Designing a minibinder for a Vibrio transcription activator

The target is the effector binding domain of a bacterial transcription activator from Vibrio.

Target sequence: MEPDIIHLPVMKFAGCREALDLHSGNLSEVQQAWYRFFHLDSGLLKHKVRNNQFWGVTSEIDSIPHTYMAGCQVAEYDLNLSTHGIETFETRAQQFARFEHRGHVDNMGETICQAFEWLKQSDFELEDTYILEMYDERCDSDYQESYVVELYFPVQHTNRG

Its site is a largely hydrophobic surface of helices and strands, bordered by loops bearing acidic residues. The binder, 63 residues long, meets it with two helices.

Starting binder: MKENSLGSQLGRARGIIKLSLAFLLVLILKIAIKNGEEVTAEDIREKWKEIKENFDEMMEKYE

Co-folded model of the target and the binder:
């Protein structure tokens, strides 16, 4: 599997963030983040970049606690988001290795394996900041074998001269 | 315009939640590698299977 190497501008996100307990293995915090996000009043986020597009965002590897945000990309922030439990996040303008998963959820492990193998053999290194995952209508399927998910790994070219 | 039903949104959320567990695998692997642990392709596949099975078991308790 080979990614697309793309440069993206600053991206603004708004959503619901939960602290993760990686030691418990429960991971119900991811479910809680998405549940909260999809129960938000649709009128709260007036500047979505794309209505049927959703994003998952991890915190930095060194963050304590680690967090997960379930949300969407916005062109600008609405007022009073915090009073509704909505948090914000911005990426840097930077390069990403964009990998694509196609298929059944059971095969995500193989997709992740191939992504890490590519990074290992590449001239890029994964930055320690965040990982983005994009979902759209291709994940609405009643056909569990046809999900499409885009994985955005922030990368920096090593030893660039 | 007609808003999607709550049941439809929750069904979509369940799919996205399962797929988003891949983030947690990636984060766990990054931490392991930074700590100097050896991580093989087989380790990744086994860990994903474990994460997904634990999540599926949790969801069955709410049906």
């Amino acid at each position: 599997m080979e990614p697309d190497i793309i440069h993206l501008p600053v991206m603004k996100f708004a959503g619901c963030r939960e602290a993760l307990d990686l030691h418990s293995g429960n991971l119900s915090e991811v479910q809680q983040a998405w549940y909260r996000f999809f129960h938000l009043d649709s009128g709260l986020l007036k500047h979505k970049v794309r209505n049927n597009q959703f994003w998952g965002v991890t915190s930095e590897i060194d963050s304590i606690p680690h967090t997960y945000m379930a949300g969407c990309q916005v062109a600008e922030y609405d007022l009073n988001l915090s009073t509704h439990g909505i948090e914000t996040f911005e990426t840097r303008a930077q390069q990403f290795a964009r990998f694509e998963h196609r298929g059944h959820v059971d095969n995500m492990g193989e997709t992740i394996c191939q992504a890490f193998e590519w990074l290992k053999q590449s001239d890029f290194e994964l930055e320690d900041t965040y990982i983005l995952e994009m979902y759209d209508e291709r994940c609405d399927s009643d056909y569990q074998e046809s999900y499409v998910v885009e994985l955005y790994f922030p990368v920096q070219h090593t030893n660039r001269g | 315009m007609k808003e999607n039903s709550l049941g439809s949104q929750l069904g979509r959320a369940r799919g996205i939640i399962k797929l988003s567990l891949a983030f947690l695998l990636v984060l766990i692997l990054k931490i392991a590698i930074k700590n100097g642990e050896e991580v093989t392709a087989e380790d990744i596949r086994e860990k994903w299977k474990e994460i997904k099975e634990n999540f599926d078991e949790m969801m069955e308790k709410y049906e």

All structures and outcomes here come from prediction, not from measured affinities. Each trial mutates the incumbent, the best binder so far. Three-letter residue names belong to the target unless marked as the binder's.

1. Leucine 24, in the binder's first helix, rests on the target's Leu20, Leu27 and Val30. Does mutating leucine 24 to isoleucine strengthen predicted binding? Yes, stronger binding is predicted, and this becomes the incumbent. Isoleucine keeps those neighbors and adds Tyr68, while the binder's Phe23 leaves Tyr68 and Gly56. The differently branched side chain probably fits this greasy patch better.

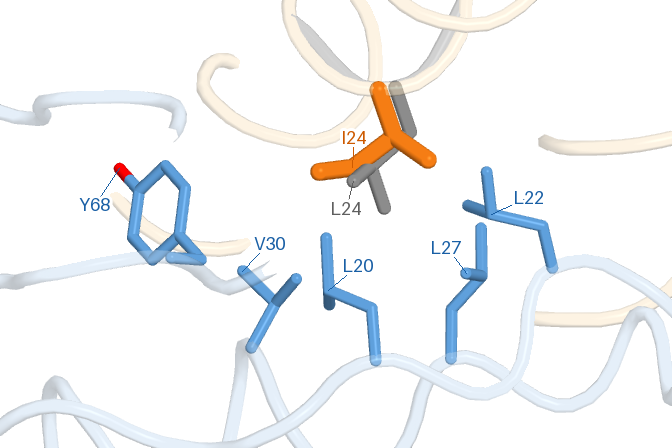
Leucine 24 to isoleucine near Leu20, Leu27, Val30 and Tyr68, with the old side chain gray, the new one orange and target residues blue. Throughout, dashed lines are the polar contacts of just the one model drawn; the discussion ignores those that don't recur across predictions.

2. Lysine 18 grazes Val105, and valine 26 sits against Ile112, Phe116, Ile131 and Phe153. Is predicted binding better after lysine 18 to asparagine and valine 26 to isoleucine, or not? Not better; about the same, so the incumbent stays. Both positions keep their partners, and the hydrophobic pocket seems to accept the extra carbon without an evident reward.

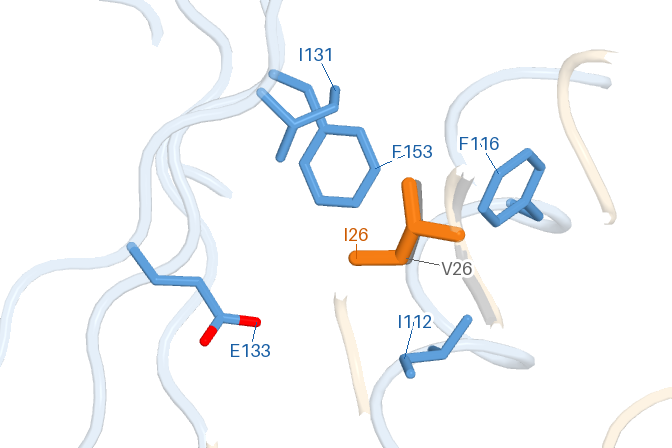
Valine 26 to isoleucine among Ile112, Phe116, Ile131 and Phe153.

3. Isoleucine 31, late in the first helix, lies on Ile61 and His66. What's your call on isoleucine 31 to glutamate: keep, cut or indifferent? Cut; predicted binding worsens. Glutamate hydrogen-bonds to His23 but gives up both old partners, and the binder's Leu27 loses His66. In this design, the polar bond apparently fails to repay the lost packing.

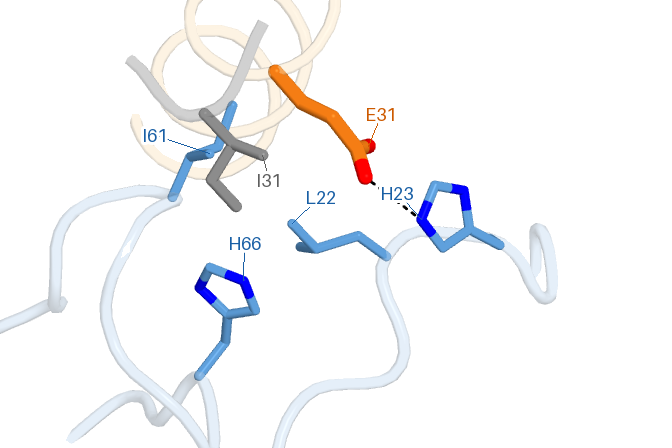
Isoleucine 31 to glutamate near His23, Ile61 and His66.

4. Isoleucine 17 covers Gln31, Trp34 and Tyr35, and leucine 21 touches the target's Leu27. What's the verdict on isoleucine 17 to arginine with leucine 21 to glutamate? Unfavorable: weaker predicted binding. Both newcomers hydrogen-bond to Gln31, but their positions lose Trp34, Tyr35 and Leu27. Charged groups probably make poor cover for these nonpolar surfaces, though either mutation could be responsible.

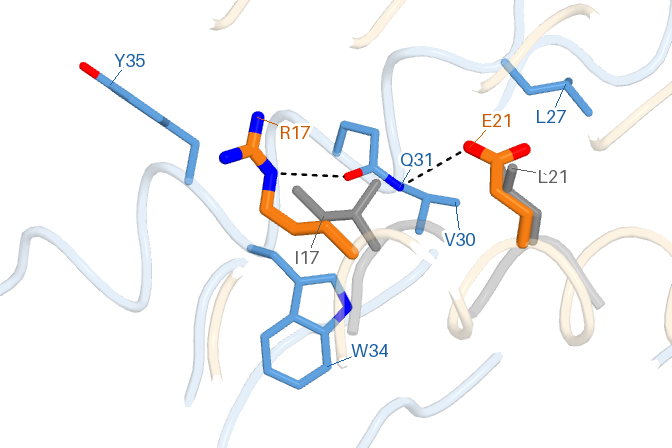
Isoleucine 17 to arginine and leucine 21 to glutamate near Leu27, Gln31, Trp34 and Tyr35.

5. Alanine 13 touches Phe38, and isoleucine 31 touches Ile61 and His66. Leucine 19 nestles among Val105, Met108, Tyr135, Cys139, Tyr147 and Val149. Might alanine 13 to isoleucine, leucine 19 to asparagine and isoleucine 31 to glutamate make a weaker binder? Yes, a weaker one is predicted. Position 13 keeps Phe38, asparagine lets go of Cys139 and Tyr147, and glutamate only brushes Leu22 and His23. Since the glutamate hurt by itself, the other two need not be at fault.

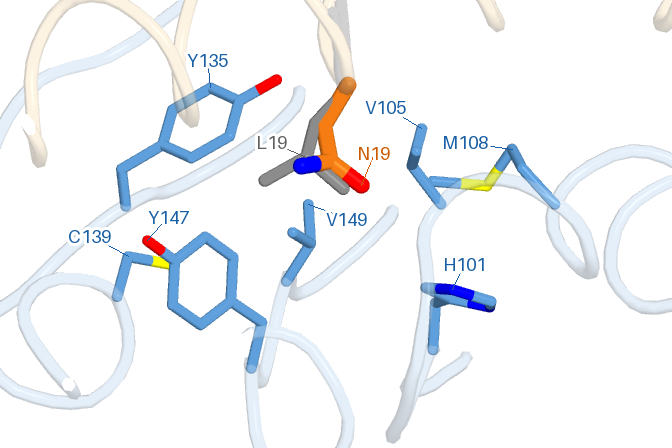
Leucine 19 to asparagine near Val105, Met108, Tyr135, Cys139, Tyr147 and Val149.

6. The binder's lysine 18 makes only glancing contact with Val105. What's the likely effect of lysine 18 to leucine? A predicted loss in binding. Leucine does settle onto Val105, but the binder's Ser20 loses its backbone hydrogen bond to Tyr135, and its Lys30 loses a bond to the Glu127 backbone. These losses may outweigh the local gain.

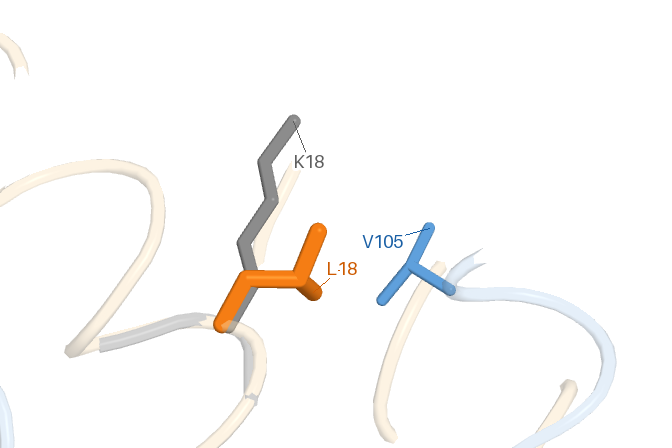
Lysine 18 to leucine beside Val105.

7. Serine 20 touches Tyr68 and bonds through backbone to Tyr135, while leucine 10 has no lasting partner. In the second helix, arginine 45 pairs with Glu110 and touches Cys113, and phenylalanine 55 lies on Gln31. Do leucine 10 to tryptophan, serine 20 to arginine, arginine 45 to tyrosine and phenylalanine 55 to glutamine strengthen binding? No, predicted binding weakens sharply, and the binder cannot be placed reliably. Crowding at position 20 and a lost salt bridge are plausible causes.

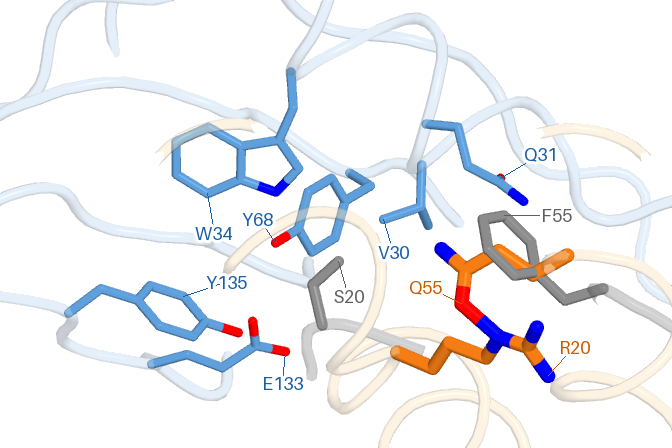
Serine 20 to arginine and phenylalanine 55 to glutamine near Gln31, Trp34, Tyr68 and Tyr135.

8. Lysine 34 touches Ile61 and forms salt bridges with Asp62 and Asp128; valine 39, in a binder loop, has no regular partner. Is binding better after lysine 34 to tyrosine and valine 39 to threonine, or not? It's predicted to be worse. Neither new residue holds the target, and the binder shifts, its Val26 leaving Phe116. Losing a positive charge beside acidic residues may contribute.

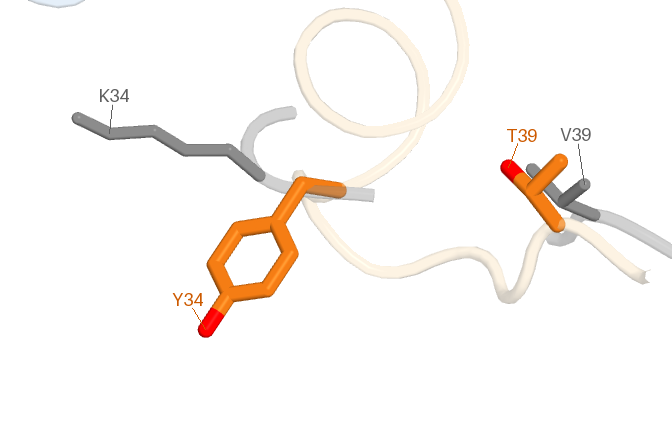
Lysine 34 to tyrosine and valine 39 to threonine, with the old binder laid onto the new pose and no target residue close enough to draw.

9. Tryptophan 48 lies over Val105, Met108 and Gly109, hydrogen-bonding to the backbone of Val105 and Asp106. Serine 20 meets Tyr68 and Tyr135, arginine 45 meets Glu110 and Cys113, and methionine 59 skims Gln31. Would you keep, cut or shrug at serine 20 to lysine, arginine 45 to tyrosine, tryptophan 48 to histidine and methionine 59 to asparagine? Cut; predicted binding is far worse, with no dependable placement. As in trial 7, position 20 grows and position 45 loses its charge; the smaller ring at 48 may add to the damage.

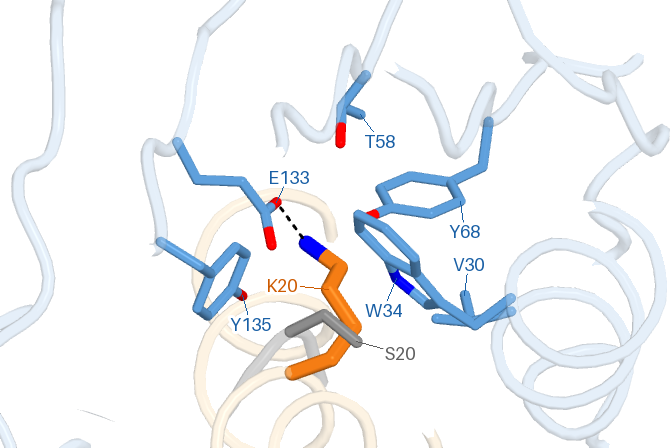
Serine 20 to lysine near Trp34, Tyr68, Glu133 and Tyr135.

10. Lysine 52 touches Val105 and forms a salt bridge with Asp106, beside tryptophan 48's patch. Lysine 18 grazes Val105, and serine 20 adjoins Tyr68 and Tyr135. What's the verdict on lysine 18 to phenylalanine, serine 20 to arginine, tryptophan 48 to isoleucine and lysine 52 to tyrosine? Very unfavorable: much weaker predicted binding, and no trustworthy arrangement. Isoleucine cannot supply tryptophan's hydrogen bonding, and position 20 is again bulky, but no single cause is isolated.

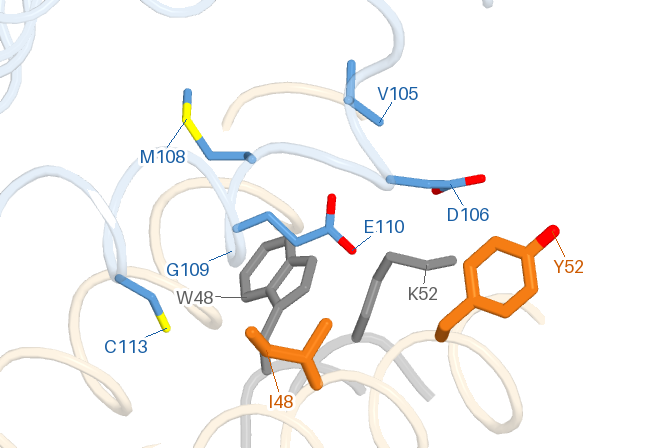
Tryptophan 48 to isoleucine and lysine 52 to tyrosine near Val105, Asp106, Met108 and Gly109.

11. Arginine 14 has no consistent target contact, while isoleucine 31 rests on Ile61 and His66. Would arginine 14 to isoleucine with isoleucine 31 to leucine make a weaker binder? Yes, by prediction it would. Leucine keeps the same partners and position 14 stays free, so these contacts don't explain the result. Elsewhere, the binder's Ile24 loses Tyr68 and its Ile28 loses Leu22.

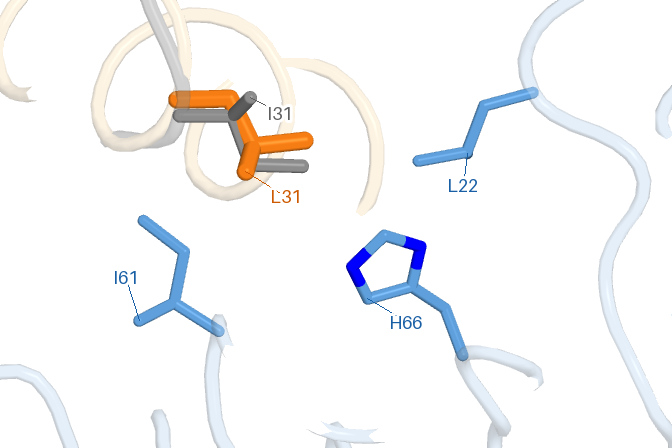
Isoleucine 31 to leucine near Leu22, Ile61 and His66.

12. Isoleucine 16 sits against Trp34, Phe38 and Tyr135, isoleucine 31 against Ile61 and His66, and isoleucine 44 against Ile112 and Cys113; glutamate 3 has no settled partner. What's the likely effect of glutamate 3 to proline, isoleucine 16 to valine, isoleucine 31 to threonine and isoleucine 44 to phenylalanine? A large predicted loss, leaving the binder's position uncertain. Reshaping several packed side chains at once may spoil the fit.

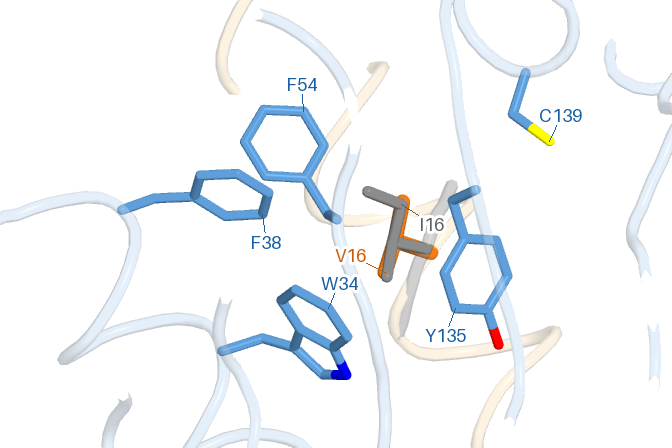
Isoleucine 16 to valine near Trp34, Phe38 and Tyr135.

13. Leucine 19, alanine 22 and tryptophan 48 all touch Met108, while isoleucine 31 meets Ile61 and His66. Do leucine 19 to asparagine, alanine 22 to valine, isoleucine 31 to phenylalanine and tryptophan 48 to asparagine strengthen binding? No, predicted binding falls steeply, and no credible complex emerges. The packing around Met108 is probably disrupted, with the missing tryptophan one suspect.

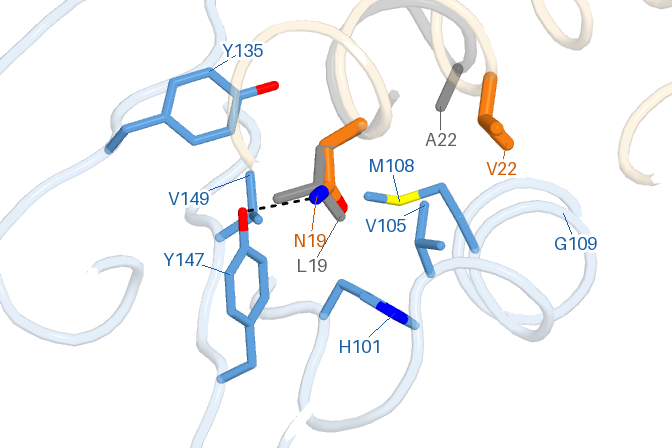
Leucine 19 to asparagine and alanine 22 to valine near Val105, Met108 and Tyr135.

14. In the binder's opening loop, glutamate 3 is unengaged and leucine 6 brushes His39. Isoleucine 17 covers Gln31, Trp34 and Tyr35, and leucine 19 occupies the pocket by Met108 and Tyr135. Is binding better after glutamate 3 to valine, leucine 6 to phenylalanine, isoleucine 17 to valine and leucine 19 to asparagine, or not? Better, the prediction says, and all four carry forward. Phenylalanine tucks against Phe37, Phe38, Leu40, Leu45 and Phe54, among others, with backbone hydrogen bonds to Phe38 and Leu40. Position 17 loses Tyr35, and position 19 loses Cys139 and Tyr147. The new aromatic packing may drive the gain, though it is never tested alone.

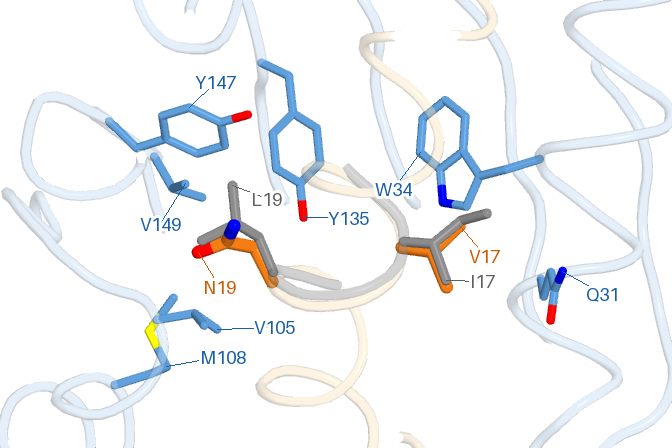
Leucine 19 to asparagine and isoleucine 17 to valine near Gln31, Trp34, Met108 and Tyr135.

15. Glycine 15 scarcely reaches Tyr147, while phenylalanine 23 spreads over Ile131, Leu132, Glu133, Val149 and Leu151. Is glycine 15 to arginine with phenylalanine 23 to alanine a keep, a cut or indifferent? Keep; predicted binding improves, giving a new incumbent. Arginine forms a salt bridge with Asp142, hydrogen-bonds to the backbone of Cys139 and Asp140, and lies along Tyr147. Alanine touches Glu133 and gains a backbone hydrogen bond to it, while the binder's Phe6 loses part of its packing. A positive charge suits the acidic loop, and alanine may ease crowding; either or both could help.

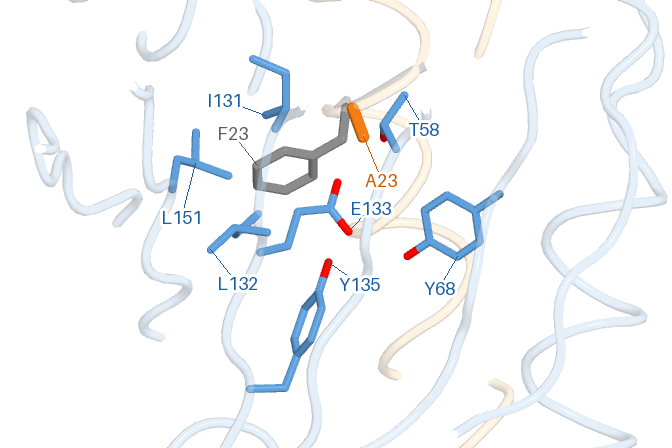
Phenylalanine 23 to alanine near Ile131, Leu132, Glu133 and Leu151.

16. Lysine 2, in the opening loop, makes no sustained contact with the target. What's the verdict on lysine 2 to serine? Indifferent: no real change in predicted binding, so the incumbent stands. Serine is equally unengaged, which probably explains why.

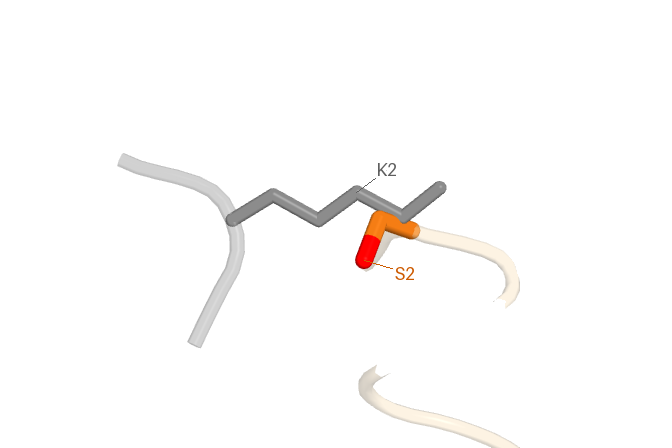
Lysine 2 to serine, with the old binder laid onto the new pose and no target residue near enough to show.

17. Arginine 15 grips the loop around Asp140 and Asp142, valine 17 touches Gln31 and Trp34, isoleucine 33 touches Phe116, and methionine 58 touches Asn26 and Ser28. Might arginine 15 to tyrosine, valine 17 to lysine, isoleucine 33 to threonine and methionine 58 to tyrosine weaken the binder? Yes, greatly, according to the prediction. Tyrosine 15 bonds to the Gly103 backbone and lies on Cys139, Tyr147 and Val149, but has no salt bridge. Threonine loses Phe116, while positions 17 and 58 keep their partners. The missing charge pair and hydrophobic contact are likely contributors.

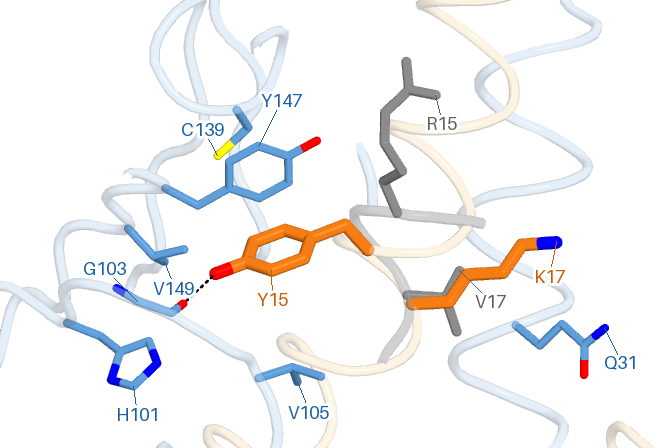
Arginine 15 to tyrosine and valine 17 to lysine near Gln31, Gly103, Cys139 and Tyr147.

18. Isoleucine 24 sits among the target's Leu20, Leu27 and Val30, leucine 25 meets Ile112, and isoleucine 44 meets Cys113. What's the likely effect of isoleucine 24 to tyrosine, leucine 25 to tyrosine and isoleucine 44 to glutamine? A large predicted loss, with no convincing placement. The rings may be too bulky for these spaces, and glutamine makes a nonpolar contact polar.

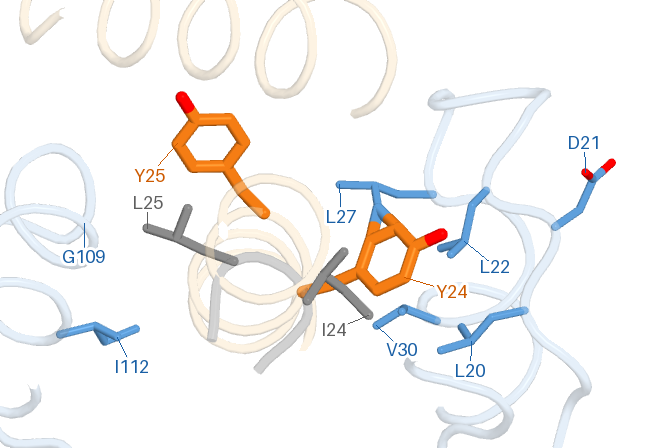
Isoleucine 24 and leucine 25 to tyrosine near Leu20, Leu27, Val30 and Ile112.

19. Isoleucine 31 now touches just His66, alanine 41 grazes Cys113, and lysine 52 forms a salt bridge with Asp106. Do isoleucine 31 to glutamate, alanine 41 to proline and lysine 52 to leucine strengthen binding? Yes, stronger binding is predicted, and all three are kept. Glutamate hydrogen-bonds to His23, proline settles on Cys113, and leucine only skims Val105 and Asp106. The salt bridges of binder positions 34 and 52 disappear, so the contacts don't fully explain the gain. Glutamate, harmful in trial 3, may cost less now that position 31 has already lost Ile61, or its companions may compensate.

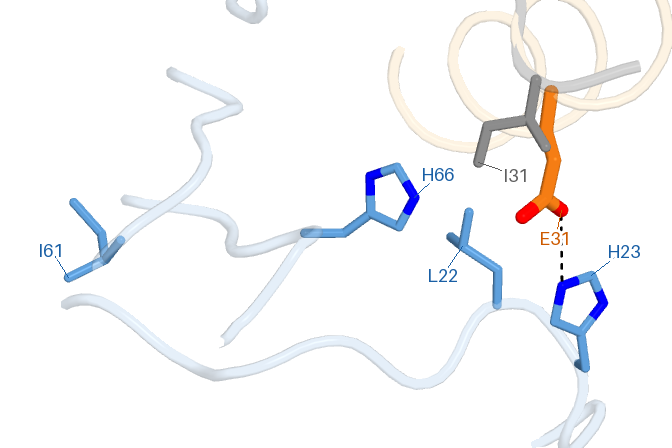
Isoleucine 31 to glutamate beside Leu22, His23, Ile61 and His66.

Trial 19 gives the best design overall, combining the mutations of trials 1, 14, 15 and 19. It is predicted to bind far better than the start, with a confidently modelled interface.

Final binder: MKVNSFGSQLGRARRIVKNSLAAILVLILKEAIKNGEEVTPEDIREKWKEILENFDEMMEKYE

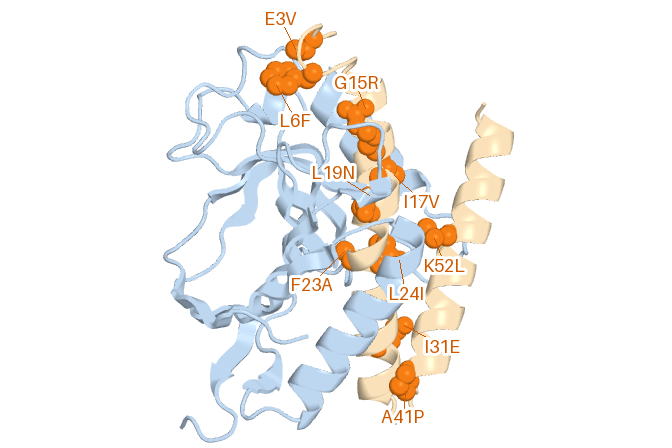
The whole final complex, with the target pale blue, the binder pale orange and side chains that differ from the start as orange spheres.

What does this target want? The predictions favor a first helix with aliphatic side chains along the core: the binder's Ile16 and Val17 against the target's Trp34, its Leu21 and Ile24 against the target's Leu27 and Val30, and its Val26, Leu29 and Ile33 against Phe116. Small residues at binder positions 20 and 23 sit well by Tyr135 and Glu133, and asparagine is tolerated at 19. The binder's Phe6 arrives with a gain but is absent from the final interface, so its role is uncertain.

At the edges, the favored design places the binder's Arg12, Arg15 and Arg45 against Asp140, Asp142 and Glu110. On the second helix, its Trp48 supplies both packing and hydrogen bonding around Val105, while its Pro41 and Ile44 cover Cys113. Glutamate at binder position 31 depends on context, and the salt bridges from 34 and 52 appear dispensable in the final setting.

The predictions argue against long charged side chains at binder position 20, charges at 17 and 21, tyrosines at 24 and 25, and replacing the binder's Arg15, Arg45 or Trp48. Each of these warnings comes from combined mutations, so none convicts a single residue.